Designing a nanobody against a family I36 peptidase inhibitor

The target is a peptidase inhibitor of family I36 from Streptosporangiales, possibly a single domain of the full protein.

Target sequence: MAVLAMTGLSGPATATTATAAAWECPGGYVCFYGSQNGVDKICQTAVSGAFTCNGVRSLFNNGFAAPGLDHVDLYGPSGYYFGCFHYGWAEGRYNVATGLSINIARVQWRGECPAAATEADSRLTQVS

Starting nanobody (VHH) sequence: EVQLVESGGGLVQAGGSLRLSCVASGIIVSDSIMAWYRQPPGNERDWVATIFLLRITYADSVKGRFTVSRDNAKNTLYLQMNSLEPEDTATYYCWDYRSDIWGQGTLVTVSS

Predicted starting complex, target first:
Amino acid sequence: MAVLAMTGLSGPATATTATAAAWECPGGYVCFYGSQNGVDKICQTAVSGAFTCNGVRSLFNNGFAAPGLDHVDLYGPSGYYFGCFHYGWAEGRYNVATGLSINIARVQWRGECPAAATEADSRLTQVS
Amino acid sequence: EVQLVESGGGLVQAGGSLRLSCVASGIIVSDSIMAWYRQPPGNERDWVATIFLLRITYADSVKGRFTVSRDNAKNTLYLQMNSLEPEDTATYYCWDYRSDIWGQGTLVTVSS
């Protein structure tokens, strides 16, 4: 016979106030955050098409390493093209310039970014 | 064990059509990330198209001419190639993302 008891040990709880891990993003998704450096995730998507994500201050394209599901084009509400974004930890993390935010209104998954459209918008900087 | 077997290649005149098949075992095609690639003679393998669930993406060079589809009952991936050009001459391969397994390929020759 086993009794499950919550024995209260009075030692310091290791349930410290853990900040949510930066850049949390499931594989195959592009994720958007309300703060720089991948903090405060507000939206994510794994599919192409319209959606609404406002107040973006950083993003992580964690797409699959499979052509056509890896890179992503991002567009704003009036069809403004932000560029084609690389994927993965080394190349797929971007900050919006301090003090600014962007709004995303459409995502288009695609193959390799064309050289001329690798990153079009100066408000976004790849995190190293 | 994952196995992919391509078929349907052959000699076709420019402007013609062919449908390639990739019969899969060891995976469920409808649940898999799969792609078509091609290797022109003496060149590197080029990506053609990728499918996952309802998402299909194409390389710019084939968009509008090639269509990917599946037959789930036969566990088979298809590549319908229309308006073929001599530049489409290549060995065509199917590929499974999760296993990183390639088929043996099927040769397509487009004559002018």

The site is mostly loop. One target stretch, Phe64, Ala65, Ala66, Pro67, Gly68 and Leu69, offers nonpolar surface and exposed backbone. Nearby lie a second loop, containing Ala46, Val47 and Ser48, and the strand residue Trp109.

The starting nanobody meets this surface with Ile33 of CDR1, with Thr50, Phe52, Arg55 and Thr57 of CDR2, and with Trp95 and Tyr97 of CDR3. Its framework residues Tyr37 and Trp47 rest against target Pro67. Residues are numbered sequentially along each chain, without an antibody scheme.

All structures and rankings here are computed predictions, and none has been checked by experiment. Each round makes one substitution in the parent, the best design so far.

Round 1. Thr57→Gly removes the side chain of a CDR2 residue that hydrogen-bonds to the backbone of target Gly68 and lies against Gly68 and Trp109. The variant ranks lower than the parent. It has no reliably predicted pose, but the threonine's contacts presumably help hold this version of CDR2 in place.

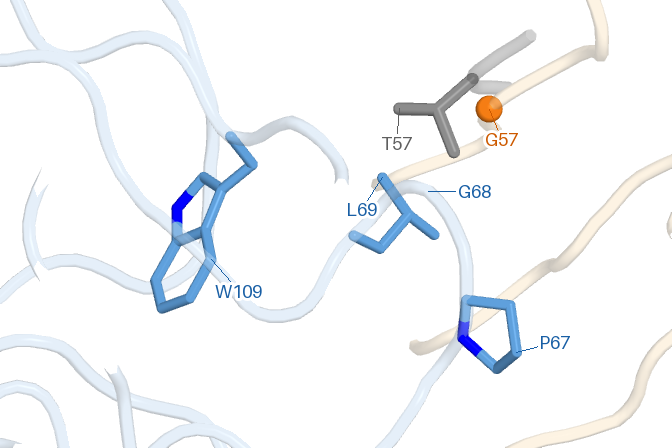
Thr57→Gly, with the old side chain in gray, the new residue in orange, and target Pro67, Gly68, Leu69 and Trp109 in blue. In every panel, a dashed line is a polar contact in that particular model; the text goes by what most predictions agree on, which may be fewer bonds.

Round 2. In CDR1, Ile33→Pro replaces a branched side chain that touches target Phe64 and Leu69. This design ranks lower, and its placement is uncertain. Proline restricts the backbone and lacks an amide hydrogen, so it may distort the segment facing this nonpolar patch.

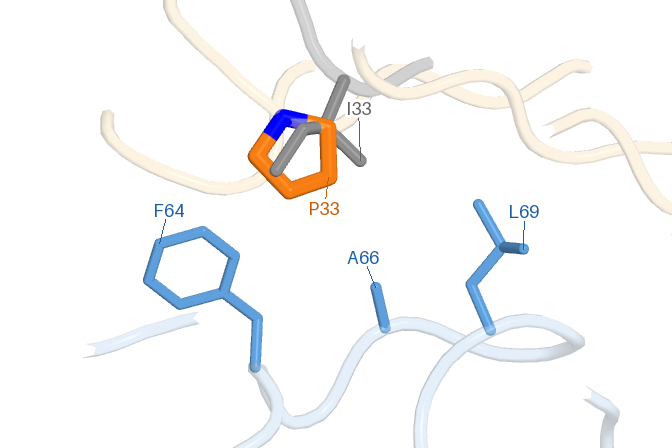
Ile33→Pro beside target Phe64, Ala66 and Leu69.

Round 3. Arg55→Tyr changes a CDR2 residue that hydrogen-bonds to the backbone of target Ala46 and contacts Ala46, Val47 and Leu69. The result ranks far lower. No dependable pose emerges; a rigid aromatic ring probably cannot follow the path that flexible arginine takes between the target loops.

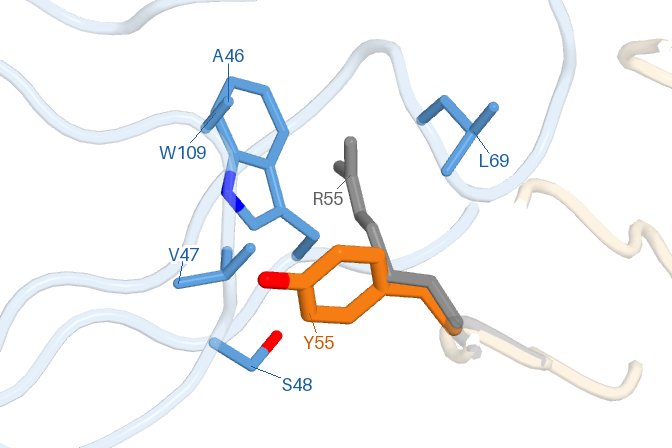
Arg55→Tyr laid onto the parent's pose, with target Ala46, Val47, Ser48, Leu69 and Trp109.

Round 4. Trp95→Gly strips CDR3 of an indole ring that rests on target Ala66. The design ranks below the parent, and its contacts cannot be assigned with confidence. Losing the ring may both uncover the alanine and loosen the base of CDR3.

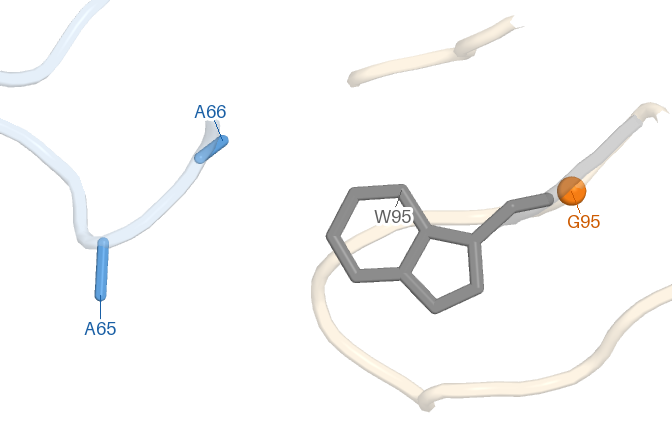
Trp95→Gly overlaid on the parent's pose, near target Ala65 and Ala66.

Round 5. Arg55→Glu reverses the charge of the residue lying along target Ala46, Val47 and Leu69. It ranks far lower, with no trustworthy pose. One plausible reason is that a carboxylate cannot donate a hydrogen bond to a backbone carbonyl, as arginine can.

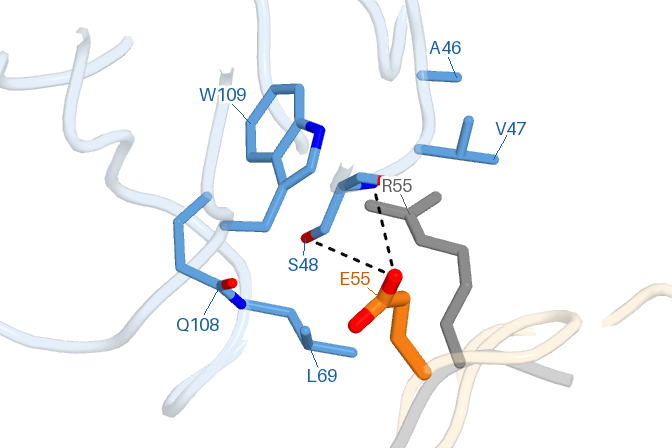
Arg55→Glu among target Ala46, Val47, Ser48, Leu69, Gln108 and Trp109.

Round 6. Phe52→Leu exchanges the CDR2 ring that contacts target Phe64 and Leu69 for a smaller aliphatic group. The variant ranks far lower and cannot be placed reliably. Both residues are hydrophobic, which suggests that the ring's size or flat shape matters here.

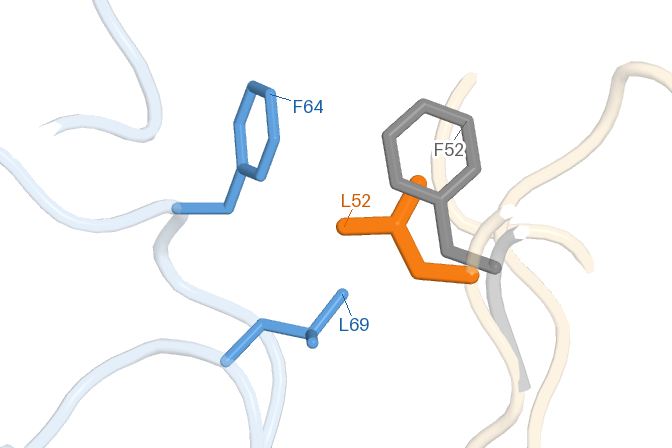
Phe52→Leu superimposed on the parent's pose, with target Phe64 and Leu69.

Round 7. Arg55→Asn puts a short, neutral amide where arginine bonds to the backbone of target Ala46 and touches Ala46, Val47 and Leu69. This design ranks higher and becomes the parent. Asn55 keeps the Ala46 hydrogen bond, adds another to the backbone of target Ser48, and still lies against Val47 and Leu69. Elsewhere, target Leu69 gains contact with binder Thr57 and loses it with Ile33 and Phe52, while binder Trp47 leaves target Gly111. A compact amide that both donates and accepts hydrogen bonds probably suits this exposed backbone.

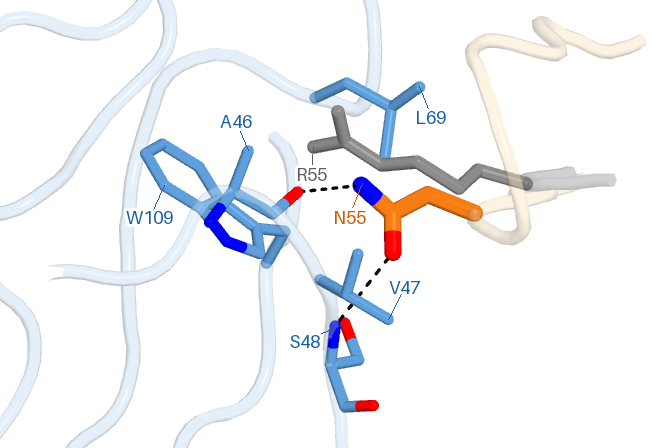
Arg55→Asn with target Ala46, Val47, Ser48, Leu69 and Trp109.

Round 8. Leu53→Asp introduces a charge at a CDR2 position that only grazes target Ala46. The variant ranks far lower and has no credible pose. So slight a contact does not explain the drop, although moving a carboxylate out of water and toward target Ala46 and Val47 could be costly.

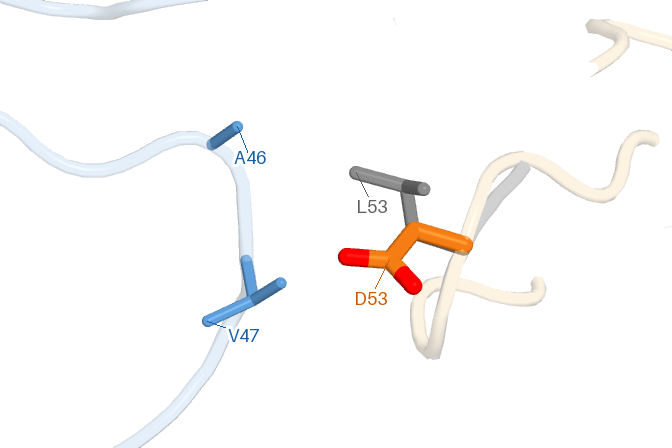
Leu53→Asp next to target Ala46 and Val47.

Round 9. Ile51→Tyr enlarges a CDR2 residue in marginal contact with target Leu69. It ranks far below the parent, with its placement unresolved. The contacts offer little explanation. This position usually points into the nanobody core, where tyrosine might disturb the support for CDR2.

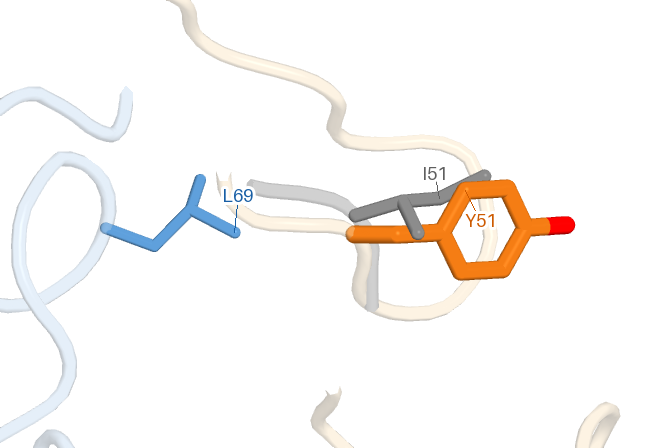
Ile51→Tyr and target Leu69.

Round 10. Thr50→Lys alters a CDR2 residue that hydrogen-bonds to the backbone of target Pro67 and sits against Leu69. The design ranks far lower, and no reliable complex is predicted. A long, charged side chain is unlikely to reproduce threonine's short-range bond beside this nonpolar loop.

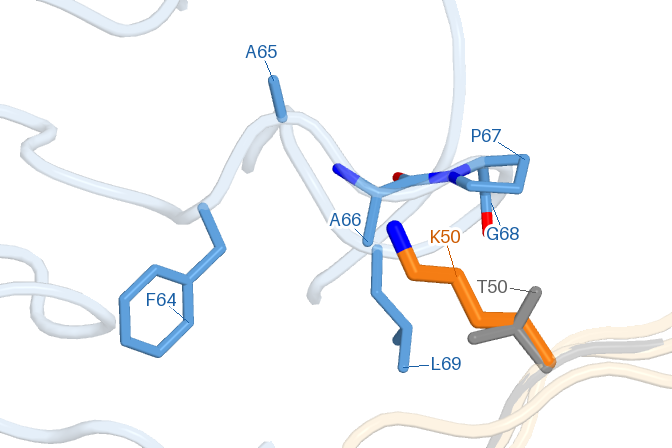
Thr50→Lys laid onto the parent's pose, along target Phe64 through Leu69.

Round 11. Thr50→Ala trims the same residue, which meets target Pro67 and Leu69, to a methyl group. This too ranks far lower, without a dependable pose. Alanine can hardly cause crowding, so the missing hydroxyl and reduced packing are likelier causes.

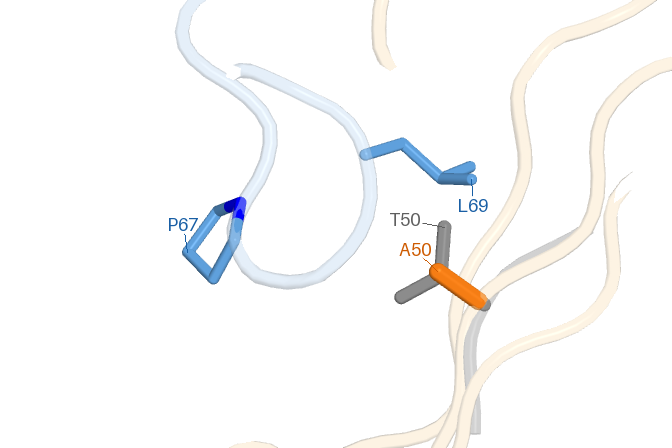
Thr50→Ala near target Pro67 and Leu69.

Round 12. Asn55→Leu replaces the amide residue bonded to the backbone of target Ala46 and Ser48 with a hydrocarbon of similar size. The leucine design ranks far lower. Its contacts are uncertain, but the comparison suggests that filling the space beside target Val47 and Leu69 is not enough without suitable polar groups.

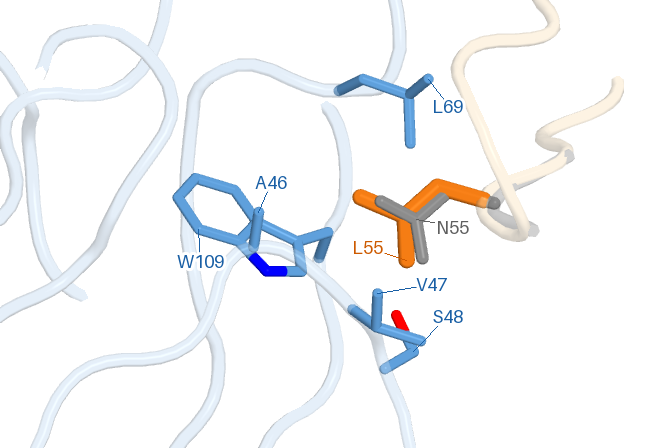
Asn55→Leu overlaid on the parent's pose, with target Ala46, Val47, Ser48, Leu69 and Trp109.

Round 13. Thr50→Asn substitutes another small polar residue for the threonine that bonds to target Pro67 and touches Leu69. It ranks far lower and yields no convincing pose. Polarity alone seems insufficient, perhaps because asparagine holds its donor farther from the backbone and lacks threonine's methyl group.

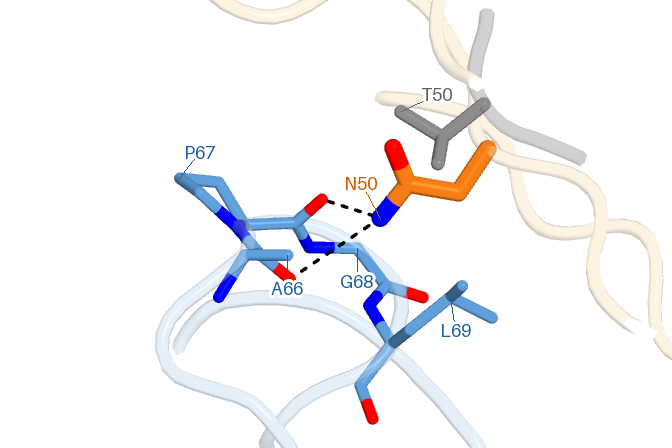
Thr50→Asn beside target Ala66, Pro67, Gly68 and Leu69.

Round 14. Ile33→Val shortens by one carbon the CDR1 side chain resting on target Phe64. The variant ranks far higher and is carried forward with Asn55. Val33 also contacts Phe64, so no new partner accounts for the gain. Valine may fit more comfortably while preserving the branching and backbone amide hydrogen that proline lacks.

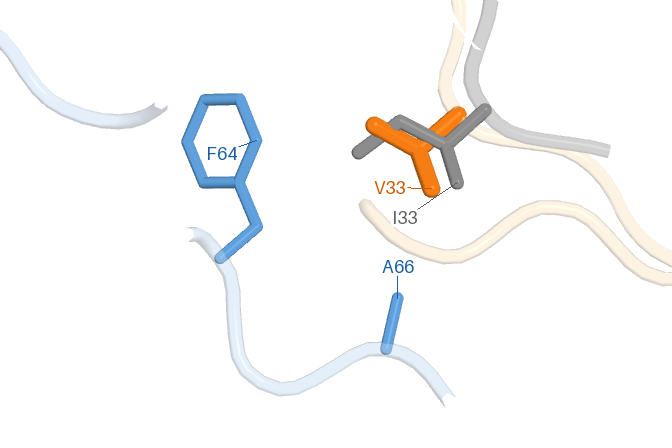
Ile33→Val with target Phe64 and Ala66.

Round 15. Thr57→Gly is now made in a parent carrying Val33 and Asn55, where the threonine bonds to the backbone of target Gly68 and contacts Gly68 and Leu69. The design ranks higher and becomes the new parent. Gly57 only brushes those residues, so direct contacts do not explain the improvement. Extra room or backbone freedom may let the altered interface settle. The contrast with round 1 shows that a substitution's effect depends on the surrounding sequence, though whether Val33, Asn55 or both cause the reversal is unresolved.

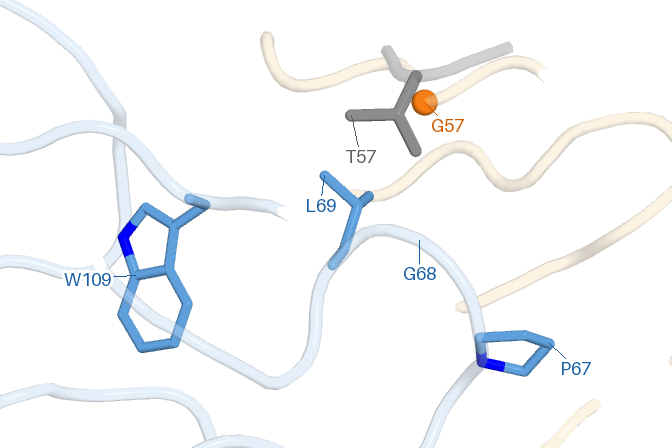
Thr57→Gly alongside target Pro67, Gly68, Leu69 and Trp109.

Round 16. Thr50→Met places a flexible, nonpolar chain at the position that bonds to target Pro67 and leans on Leu69. The result ranks far lower, with no secure placement. Like lysine, alanine and asparagine, methionine lacks a hydroxyl close to the backbone, which may be what this position needs.

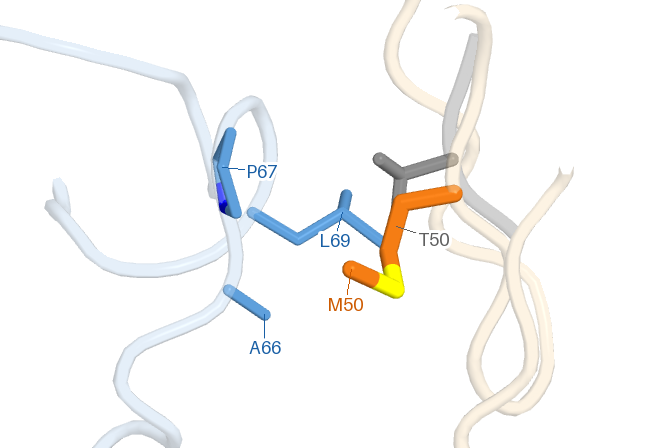
Thr50→Met near target Ala66, Pro67 and Leu69.

Round 17. Gly57→Lys adds a long, charged side chain where the parent just skims target Gly68 and Leu69. This variant ranks far lower, and its pose is unreliable. Lysine probably takes away the room or flexibility that glycine provides in this parent, and the nearby loop offers no opposite charge.

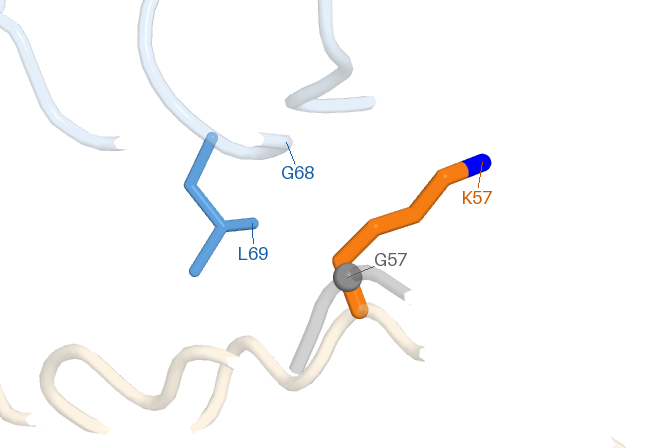
Gly57→Lys beside target Gly68 and Leu69.

Round 18. Phe52→Leu is repeated in the current parent, where the ring lies against target Phe64. Once again the design ranks far lower. Leu52 still reaches Phe64, so merely keeping the contact is insufficient; the broader packing between aromatic rings is the likely advantage of phenylalanine.

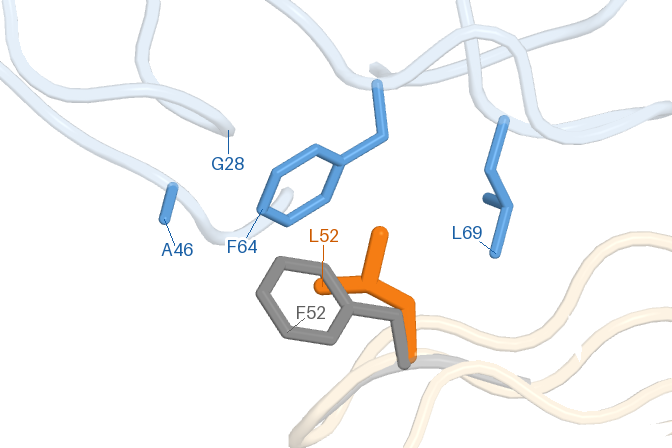
Phe52→Leu with target Gly28, Ala46, Phe64 and Leu69.

The best design overall comes from round 15 and carries Ile33→Val/Arg55→Asn/Thr57→Gly. It ranks far higher than the starting nanobody, and its interface is predicted with confidence.

Final sequence: EVQLVESGGGLVQAGGSLRLSCVASGIIVSDSVMAWYRQPPGNERDWVATIFLLNIGYADSVKGRFTVSRDNAKNTLYLQMNSLEPEDTATYYCWDYRSDIWGQGTLVTVSS

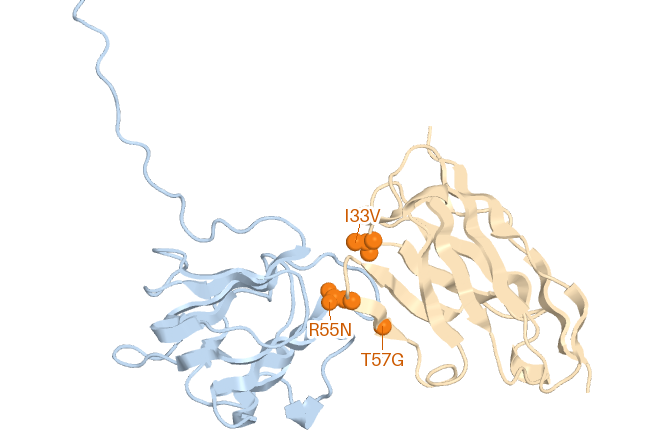
The final complex, with the target in pale blue, the binder in pale orange and the side chains that differ from the start as orange spheres.

The predictions favor a binder that covers the target's nonpolar loops while hydrogen-bonding to their backbone, chiefly through CDR2. At binder position 50 they favor threonine, which bonds to target Pro67 and touches Leu69. At position 55 they favor asparagine, which in the final model bonds to the backbone of target Ala46 and Ser48 and to the Ser48 side chain, and lies against Val47, Leu69 and Trp109.

Around target Phe64, the preferred partners are an aromatic ring at binder position 52 and a small, branched valine at 33. Binder Leu53 covers target Val47, Trp47 rests on Pro67 and Gly68, and Tyr97 contacts Phe64 and Ala65 while bonding to the Ala65 backbone, although no round tests Trp47 or Tyr97. Glycine is favored at position 57 with Val33 and Asn55 present, but not in the starting sequence.

The predictions disfavor charged substitutions at binder positions 50, 53 and 57, along with tyrosine, glutamate or leucine at 55. They also argue against proline at 33, tyrosine at 51, and removing the rings of Phe52 or Trp95. For predicted binding to this site, compact and precisely placed polar groups, supported by well-fitted hydrophobic neighbors, appear to serve best.